# Mutating a nanobody against a YafQ family toxin

A phenylalanine sits among leucines, lysines and arginines in a helical region near the N terminus of the target, a YafQ family toxin from a bacterial type II toxin-antitoxin system. The binder is a 116-residue nanobody, numbered sequentially rather than by an antibody scheme. All structures and binding outcomes here are computed, so they are plausible estimates rather than measurements.

Target sequence: MKYALAQTSQFKRELKRAVRRGCDLAAIRDVVHQLADGIPLPPRHRDHALTGNFAGFRECHVTPDWLLVYLIDGKHRKNPTLSRIFKKVSSQT

Starting nanobody: EVQLVESGGGQVETGGSLRLSCQASGSTSSIDIMAWFRQRPGKEREFVATIIIDDGHATYGSSVKGRFTISRDNAKSTVYLQMNSLKPEDTAVYYCYAFGSYGESWGQGTQVTVSS

Predicted complex (target, then binder):
């Protein structure tokens, strides 16, 4: 059975960059699949809601070094939009 | 929507070689990344190789690096996995995978069996 997730243009560009820089594609796919099926992410992914100017978005760790930001459609609550994927900055910048 | 069809699986002796093919059809211009995954008996599906369609940049899982080569033929919308120096632990169902702005697609899988 196929599924589809919405992706921003930024996510698409960042995904290619992440794969080129060594982000584990299997880890990315595993997280994306769980989100698409509405399955709660295991604690190791540290999935959490963002606040402030990013209210409505969620963030999780695909791997310790790589973050995924996504949006849950408030009306349907099932069709997340993949917004960003980027390498975690170890200090504030 | 993108459909993927694998071919080239089969049985081969240890040390042998096989070449898998995966042909994409449909909205192929929306594909950004193609990959091969495999599922060994009793194990979870695992990453084998990835290729970025735009420039052919390839990455590999550590257990296959140096033995497997992923390549593409964009004119045919086809990706290949050349598997050399095969070992019994390479026995698995191999799945083609594509990801892009349309979403993701999986092939139905092709069995590779490496006998000792």

Each step mutates the working design, the best nanobody so far. The starting nanobody has no reliably predicted placement on the target.

## Step 1: I33R

Binder Ile33, in CDR1, has no assignable contacts yet. For the I33R variant, the predicted strength of binding shrinks. Its placement remains uncertain, leaving the loss unexplained.

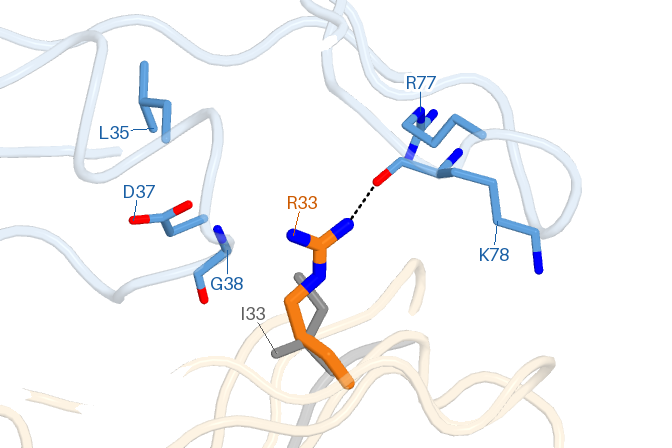
I33R, with the old binder laid onto the new pose, shows the old side chain in gray, the new in orange, and target Leu35, Asp37, Gly38, Arg77 and Lys78 in blue. Each close-up shows one of several predicted models, with close polar atoms joined by dashes; the description keeps to bonds found in a majority of the models.

## Step 2: D55T

D55T removes a negative charge from CDR2. The binder bearing it is predicted to engage the target less tightly than the working design does. Neither model is firm enough to show why.

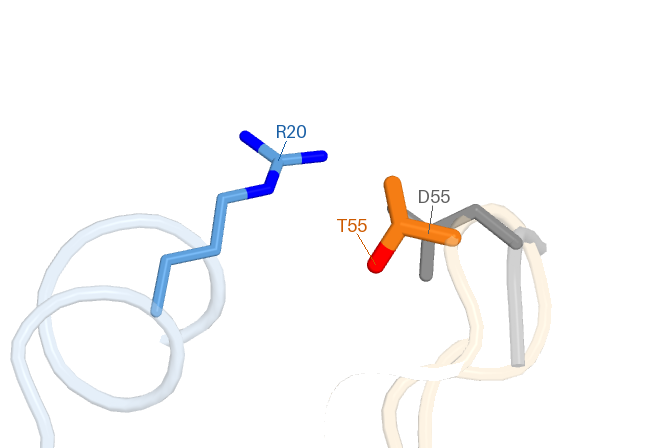
D55T is shown with target Arg20.

## Step 3: H57R

H57R replaces a CDR2 histidine with a long, positive side chain. Placed in the working design, it shifts predicted binding unfavorably. Charge repulsion is conceivable, but no dependable contacts support it.

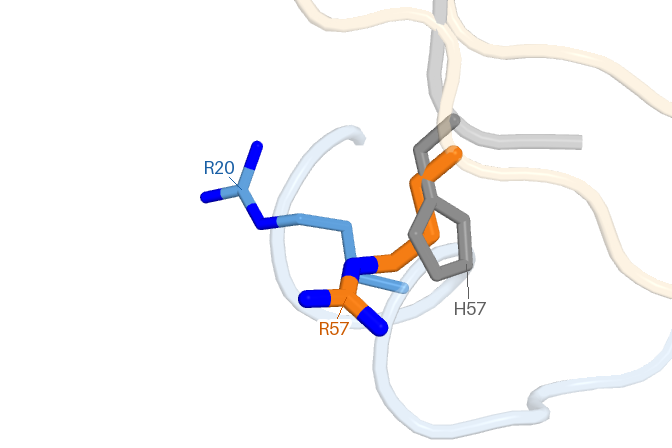
H57R is shown with target Arg20.

## Step 4: T50I

T50I makes a small, polar CDR2 residue larger and hydrophobic. The computed binding call is a loss, again without a trustworthy interface to interpret.

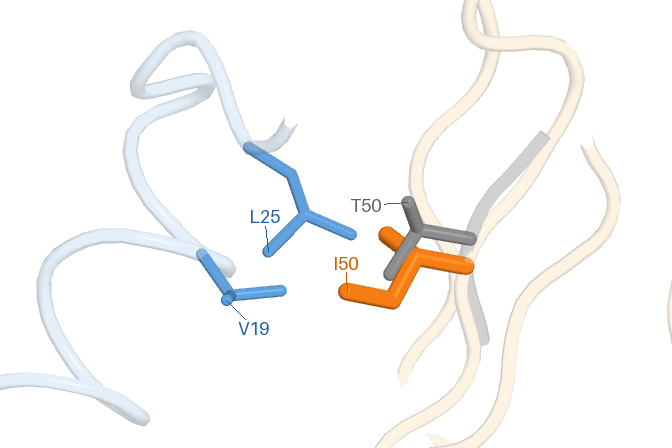
T50I is shown with target Val19 and Leu25.

## Step 5: D55N+H57Y+A58T

These CDR2 mutations neutralize an acid and add two hydroxyl-bearing side chains. For this variant, modelled binding weakens. The complex stays ill defined, and no single mutation can be blamed.

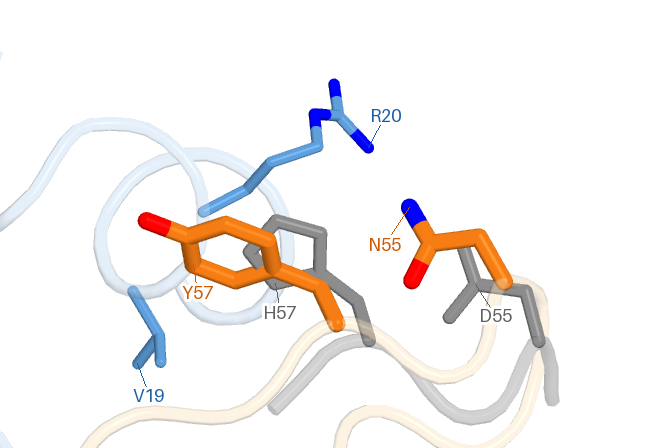
H57Y and D55N are shown with target Val19 and Arg20.

## Step 6: D32N+G100Y

D32N neutralizes a CDR1 acid, while G100Y puts an aromatic ring into CDR3. The binder bearing both is expected to engage about as tightly as the working design. Its position is still unresolved, and the starting sequence is retained.

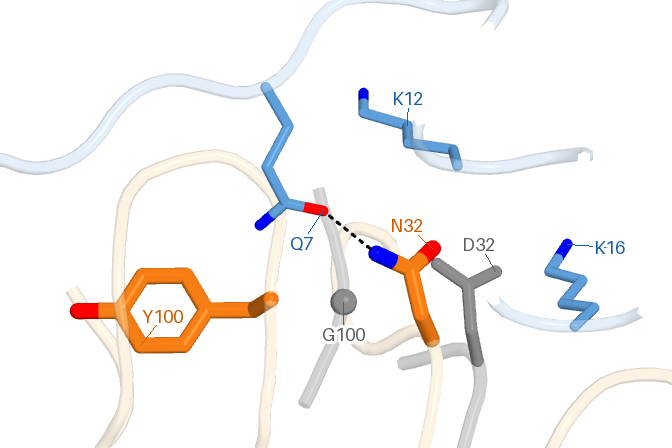
D32N and G100Y are shown with target Gln7, Lys12 and Lys16.

## Step 7: G100D

G100D gives the same CDR3 glycine a short, acidic side chain. In the working design, it shifts predicted binding favorably and is carried forward.

A credible complex emerges, with the backbone of binder Asp100 hydrogen-bonded to target Gln7. Replacing flexible glycine may steady the loop. In step 6, tyrosine's bulk or the accompanying D32N may have offset that benefit.

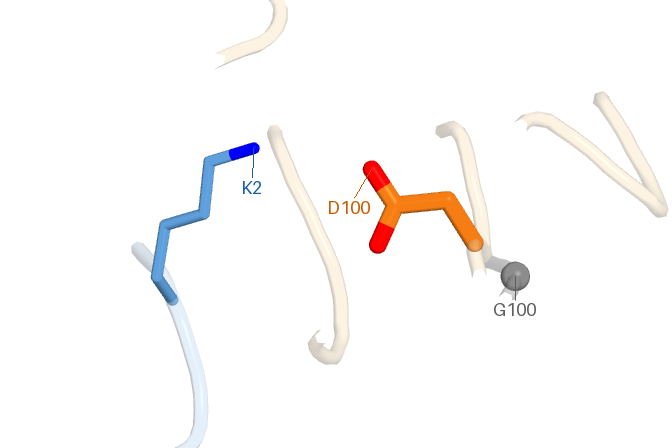
G100D is shown with target Lys2.

## Step 8: D55Q

Binder Asp55 in CDR2 now forms a salt bridge with target Arg20. The predicted binding call for D55Q is a loss, and the mutation is set aside. The placement becomes uncertain again, suggesting that the interface at this stage depends on that charge pair.

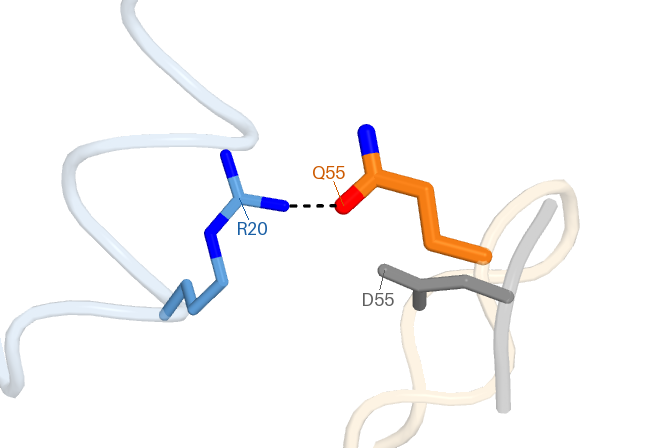
D55Q is shown with target Arg20.

## Step 9: D55Q+H57Y+F99W

Binder Asp55 and His57 both contact target Arg20, while Phe99 in CDR3 rests against target Gln7, Phe11 and Leu15. For the D55Q+H57Y+F99W variant, predicted binding strength grows greatly, making it the working design.

Binder Trp99 keeps the phenylalanine's partners, reaches target Leu5, Leu25, Ile28 and Arg29, and hydrogen-bonds to Gln7. Target Arg20 now hydrogen-bonds with binder Gln55 and lies against Tyr57. Elsewhere, binder Tyr97 gains a hydrogen bond to target Arg29 and binder Glu104 meets target His33, while framework Phe37 and Phe47 leave target Ala26 and Leu25, respectively.

The larger indole plausibly fills this hydrophobic patch better while offering a hydrogen-bond donor, although this step isolates none of the mutations.

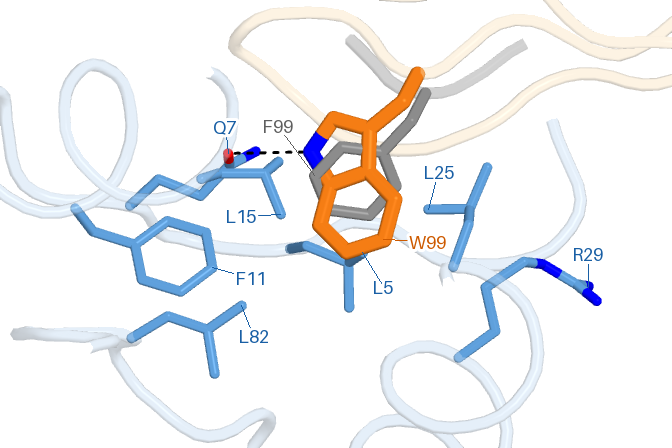
F99W is shown with target Leu5, Gln7, Phe11, Leu15, Leu25, Arg29 and Leu82.

## Step 10: D32S+S101T+Y102S

Binder Asp32 forms a salt bridge with target Lys16. In CDR3, Ser101 hydrogen-bonds to target Gln7 and Lys12, and Tyr102 pairs backbone to backbone with target Leu5. The binder bearing D32S+S101T+Y102S is predicted to engage far less tightly than the working design.

The backbone bonds survive, but binder Ser32 only grazes target Lys16, Thr101 touches target Lys12 without a hydrogen bond, and Trp99 loses target Arg29. Weaker pairing with the lysines probably contributes.

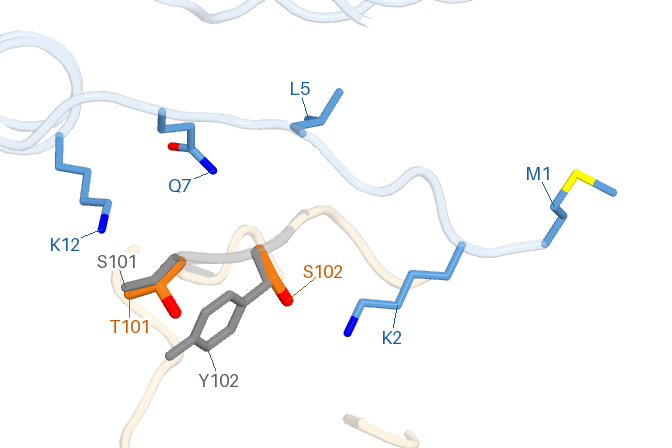
Y102S and S101T are shown with target Met1, Lys2, Leu5, Gln7 and Lys12.

## Step 11: Y102H

Binder Tyr102 holds target Leu5 through the main chain. Y102H, placed in the working design, leaves predicted binding about where it was and is not adopted. Histidine makes the same bond, which presumably needs no particular ring.

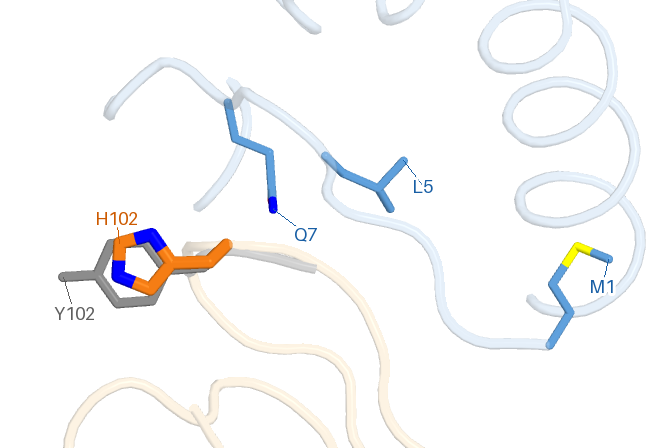
Y102H is shown with target Met1, Leu5 and Gln7.

## Step 12: Y97G

Tyr97 in CDR3 lies against target Leu25 and Arg29, hydrogen-bonding to the latter. The computed binding call for Y97G is a loss.

Glycine makes no lasting contact. Binder Ile33 and Phe37 pick up target Lys16 and Arg29, respectively, but binder Arg45 comes close to the like-charged Arg29. Binder Ser101 also loses its bond to target Lys12, and Glu104 its packing against target His33. Removing the ring appears to unsettle the wider interface.

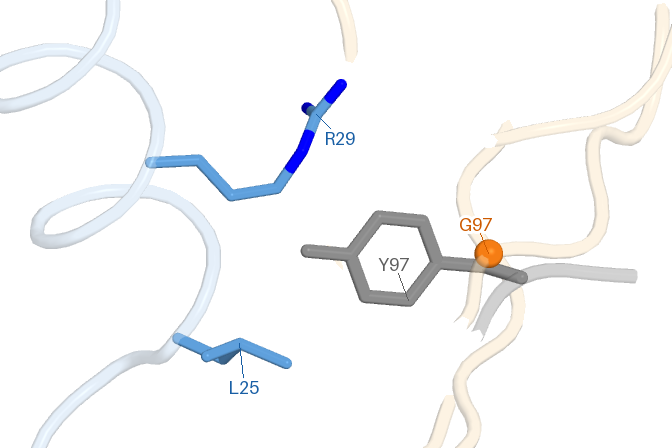
Y97G is shown with target Leu25 and Arg29.

## Step 13: I33L+Y57H

Binder Ile33 touches target Leu15 and Val19, and binder Tyr57 leans on target Arg20. For the I33L+Y57H variant, the predicted strength of binding grows, and both mutations are carried forward.

Binder Leu33 instead contacts target Leu25, which framework Phe47 also regains, while the restored His57 stays against target Arg20. Leucine's different branching may suit this hydrophobic cluster, but its effect cannot be separated from the reversion.

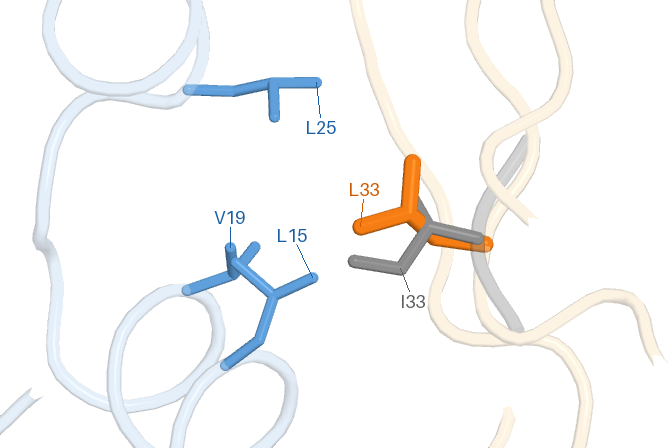
I33L is shown with target Leu15, Val19 and Leu25.

## Step 14: Y102F

Y102F removes the hydroxyl from the CDR3 residue paired with target Leu5. The binder bearing it is modelled to engage about as tightly as the working design, which is retained. The backbone bond persists, so the hydroxyl seems dispensable. Binder Asp32 gains a salt bridge to target Lys12, while binder Phe47 loses target Leu25.

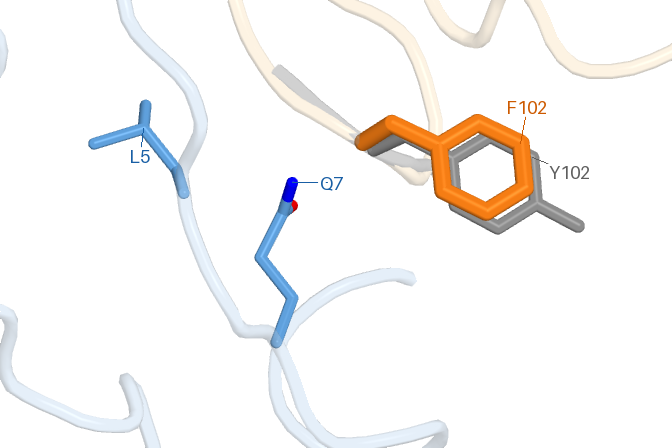
Y102F is shown with target Leu5 and Gln7.

## Step 15: D100E

Binder Asp100 bonds to target Gln7 through its backbone. Lengthening it with D100E leaves computed binding essentially where it was, and aspartate stays. That bond remains, which may explain the tolerance. Binder Trp99 trades target Leu5 for Val32, and binder Tyr97 loses its hydrogen bond to target Arg29.

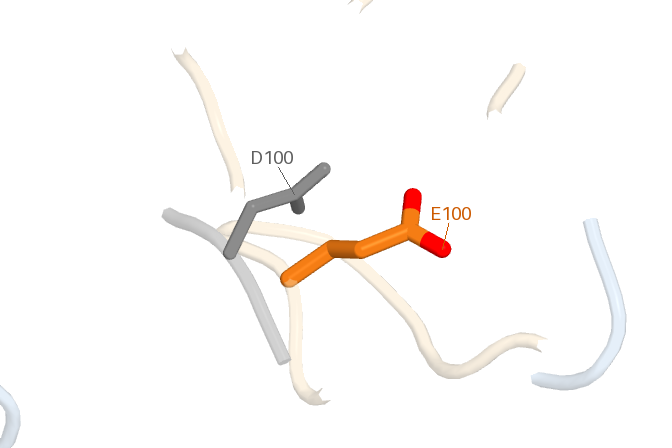
D100E is shown with no target residue near enough to draw.

## Step 16: D54H+Y97N+Y102T

Asp54 in CDR2 forms a salt bridge with target Lys16, while binder Tyr97 and Tyr102 engage target Arg29 and Leu5, respectively. The predicted binding call for D54H+Y97N+Y102T is a large loss. No reliable complex remains. Removing a charge pair and aromatic packing together may be responsible, though the individual costs are unknown.

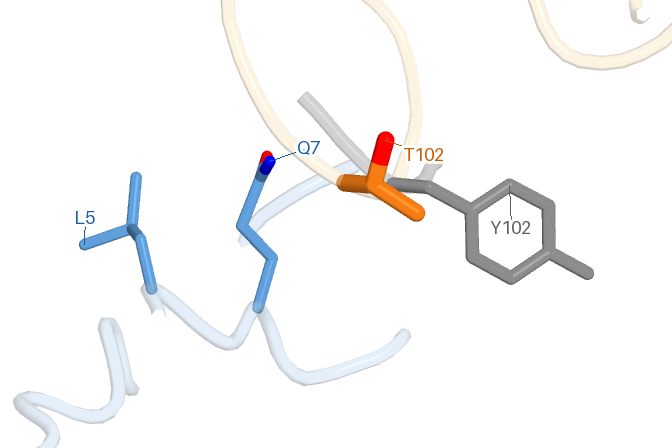
Y102T is shown with target Leu5 and Gln7.

## Step 17: D32V+Y97N+G103P

Binder Asp32 pairs with target Lys16 and Tyr97 with target Arg29, while Gly103 in CDR3 brushes target Tyr3, Ala4, Leu5 and Gln7. For the D32V+Y97N+G103P variant, expected binding strength shrinks sharply.

Binder Val32 touches target Lys12 and Lys16 without a salt bridge, Asn97 keeps the hydrogen bond to target Arg29 but not the packing, and Pro103 makes no stable contact. Binder Ser101 loses its bonds to target Gln7 and Lys12, perhaps because proline distorts the loop. Binder Trp99 exchanges target Leu5 for Val32, and new packing by Leu33 on target Leu15 and Tyr102 on target Leu5 does not compensate.

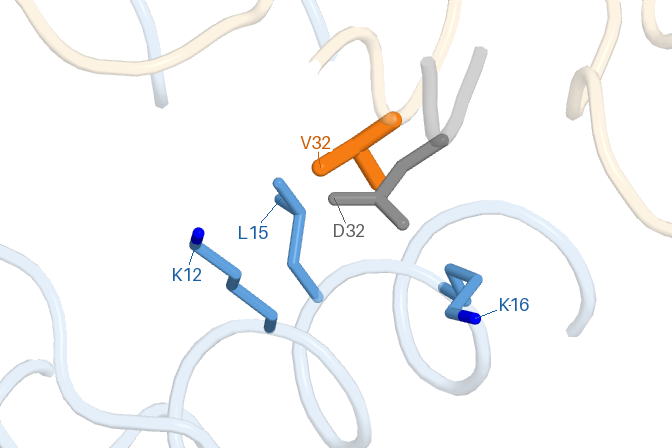
D32V is shown with target Lys12, Leu15 and Lys16.

## Step 18: A35F

Ala35 in CDR1 only just reaches target Leu25. The binder bearing A35F is predicted to engage far less tightly than the working design. It can no longer be placed with confidence, probably because the ring crowds a space suited to a methyl group.

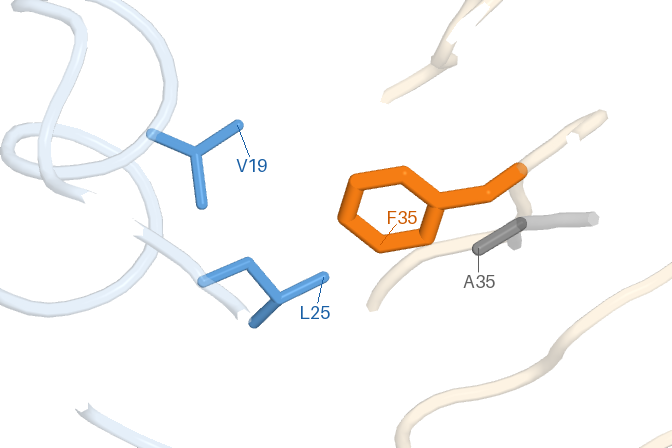
A35F is shown with target Val19 and Leu25.

## Step 19: D100T

D100T removes the charge from the CDR3 residue whose backbone bonds to target Gln7. In the working design, it leaves predicted binding about where it was and is not adopted. Threonine keeps that bond, suggesting that charge is unnecessary here. Binder Asp32 loses its salt bridge to target Lys16 without evident cost.

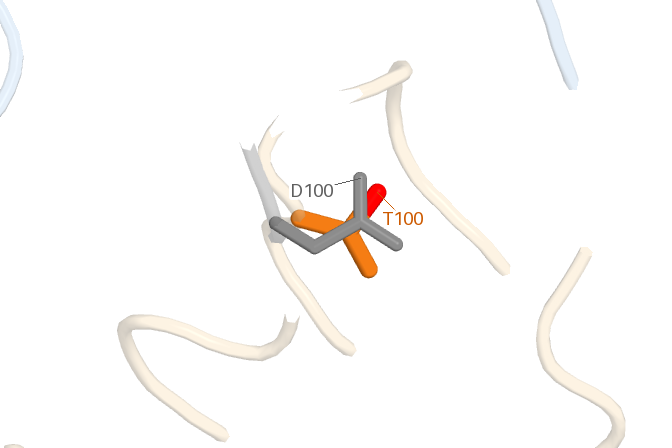
D100T is shown with no target residue near enough to draw.

## The design carrying I33L+D55Q+F99W+G100D

The best design overall comes from step 13. It is predicted to bind far better than the starting nanobody, with moderate confidence in the modelled interface.

Final sequence: EVQLVESGGGQVETGGSLRLSCQASGSTSSIDLMAWFRQRPGKEREFVATIIIDQGHATYGSSVKGRFTISRDNAKSTVYLQMNSLKPEDTAVYYCYAWDSYGESWGQGTQVTVSS

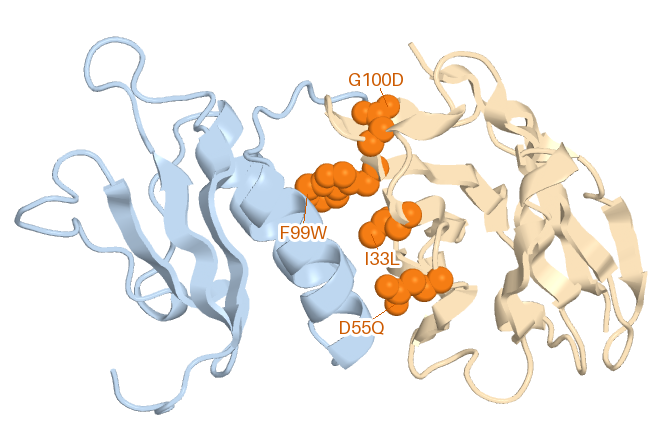
The whole final complex shows the target in pale blue and the binder in pale orange, with side chains that differ from the start as orange spheres.

## What this target wants from a binder

The predictions favor a hydrophobic center with a polar rim. A large aromatic, binder Trp99, covers the patch around target Phe11, Leu15 and Ile28, while binder Leu33, Phe37 and Phe47 gather around target Leu25. Binder Tyr97 supplies a ring against target Arg29, where packing seems to matter more than the hydrogen bond.

At the basic rim, the models favor acidic or polar partners: binder Asp32 and Asp54 for target Lys16, Ser101 for target Lys12, Gln55 and His57 for target Arg20, and Glu104 for target Arg29 and His33. The CDR3 backbone bonds to target Tyr3, Leu5 and Gln7, and framework Glu1 and Trp106 meet the target's N terminus. Side chains matter less at binder position 100, which accepts aspartate, glutamate or threonine, and at 102, which accepts tyrosine, histidine or phenylalanine.

The predictions disfavor bulk at binder position 35, glycine at 97 or 100, and combinations that remove acids facing target Lys16 while also altering CDR3.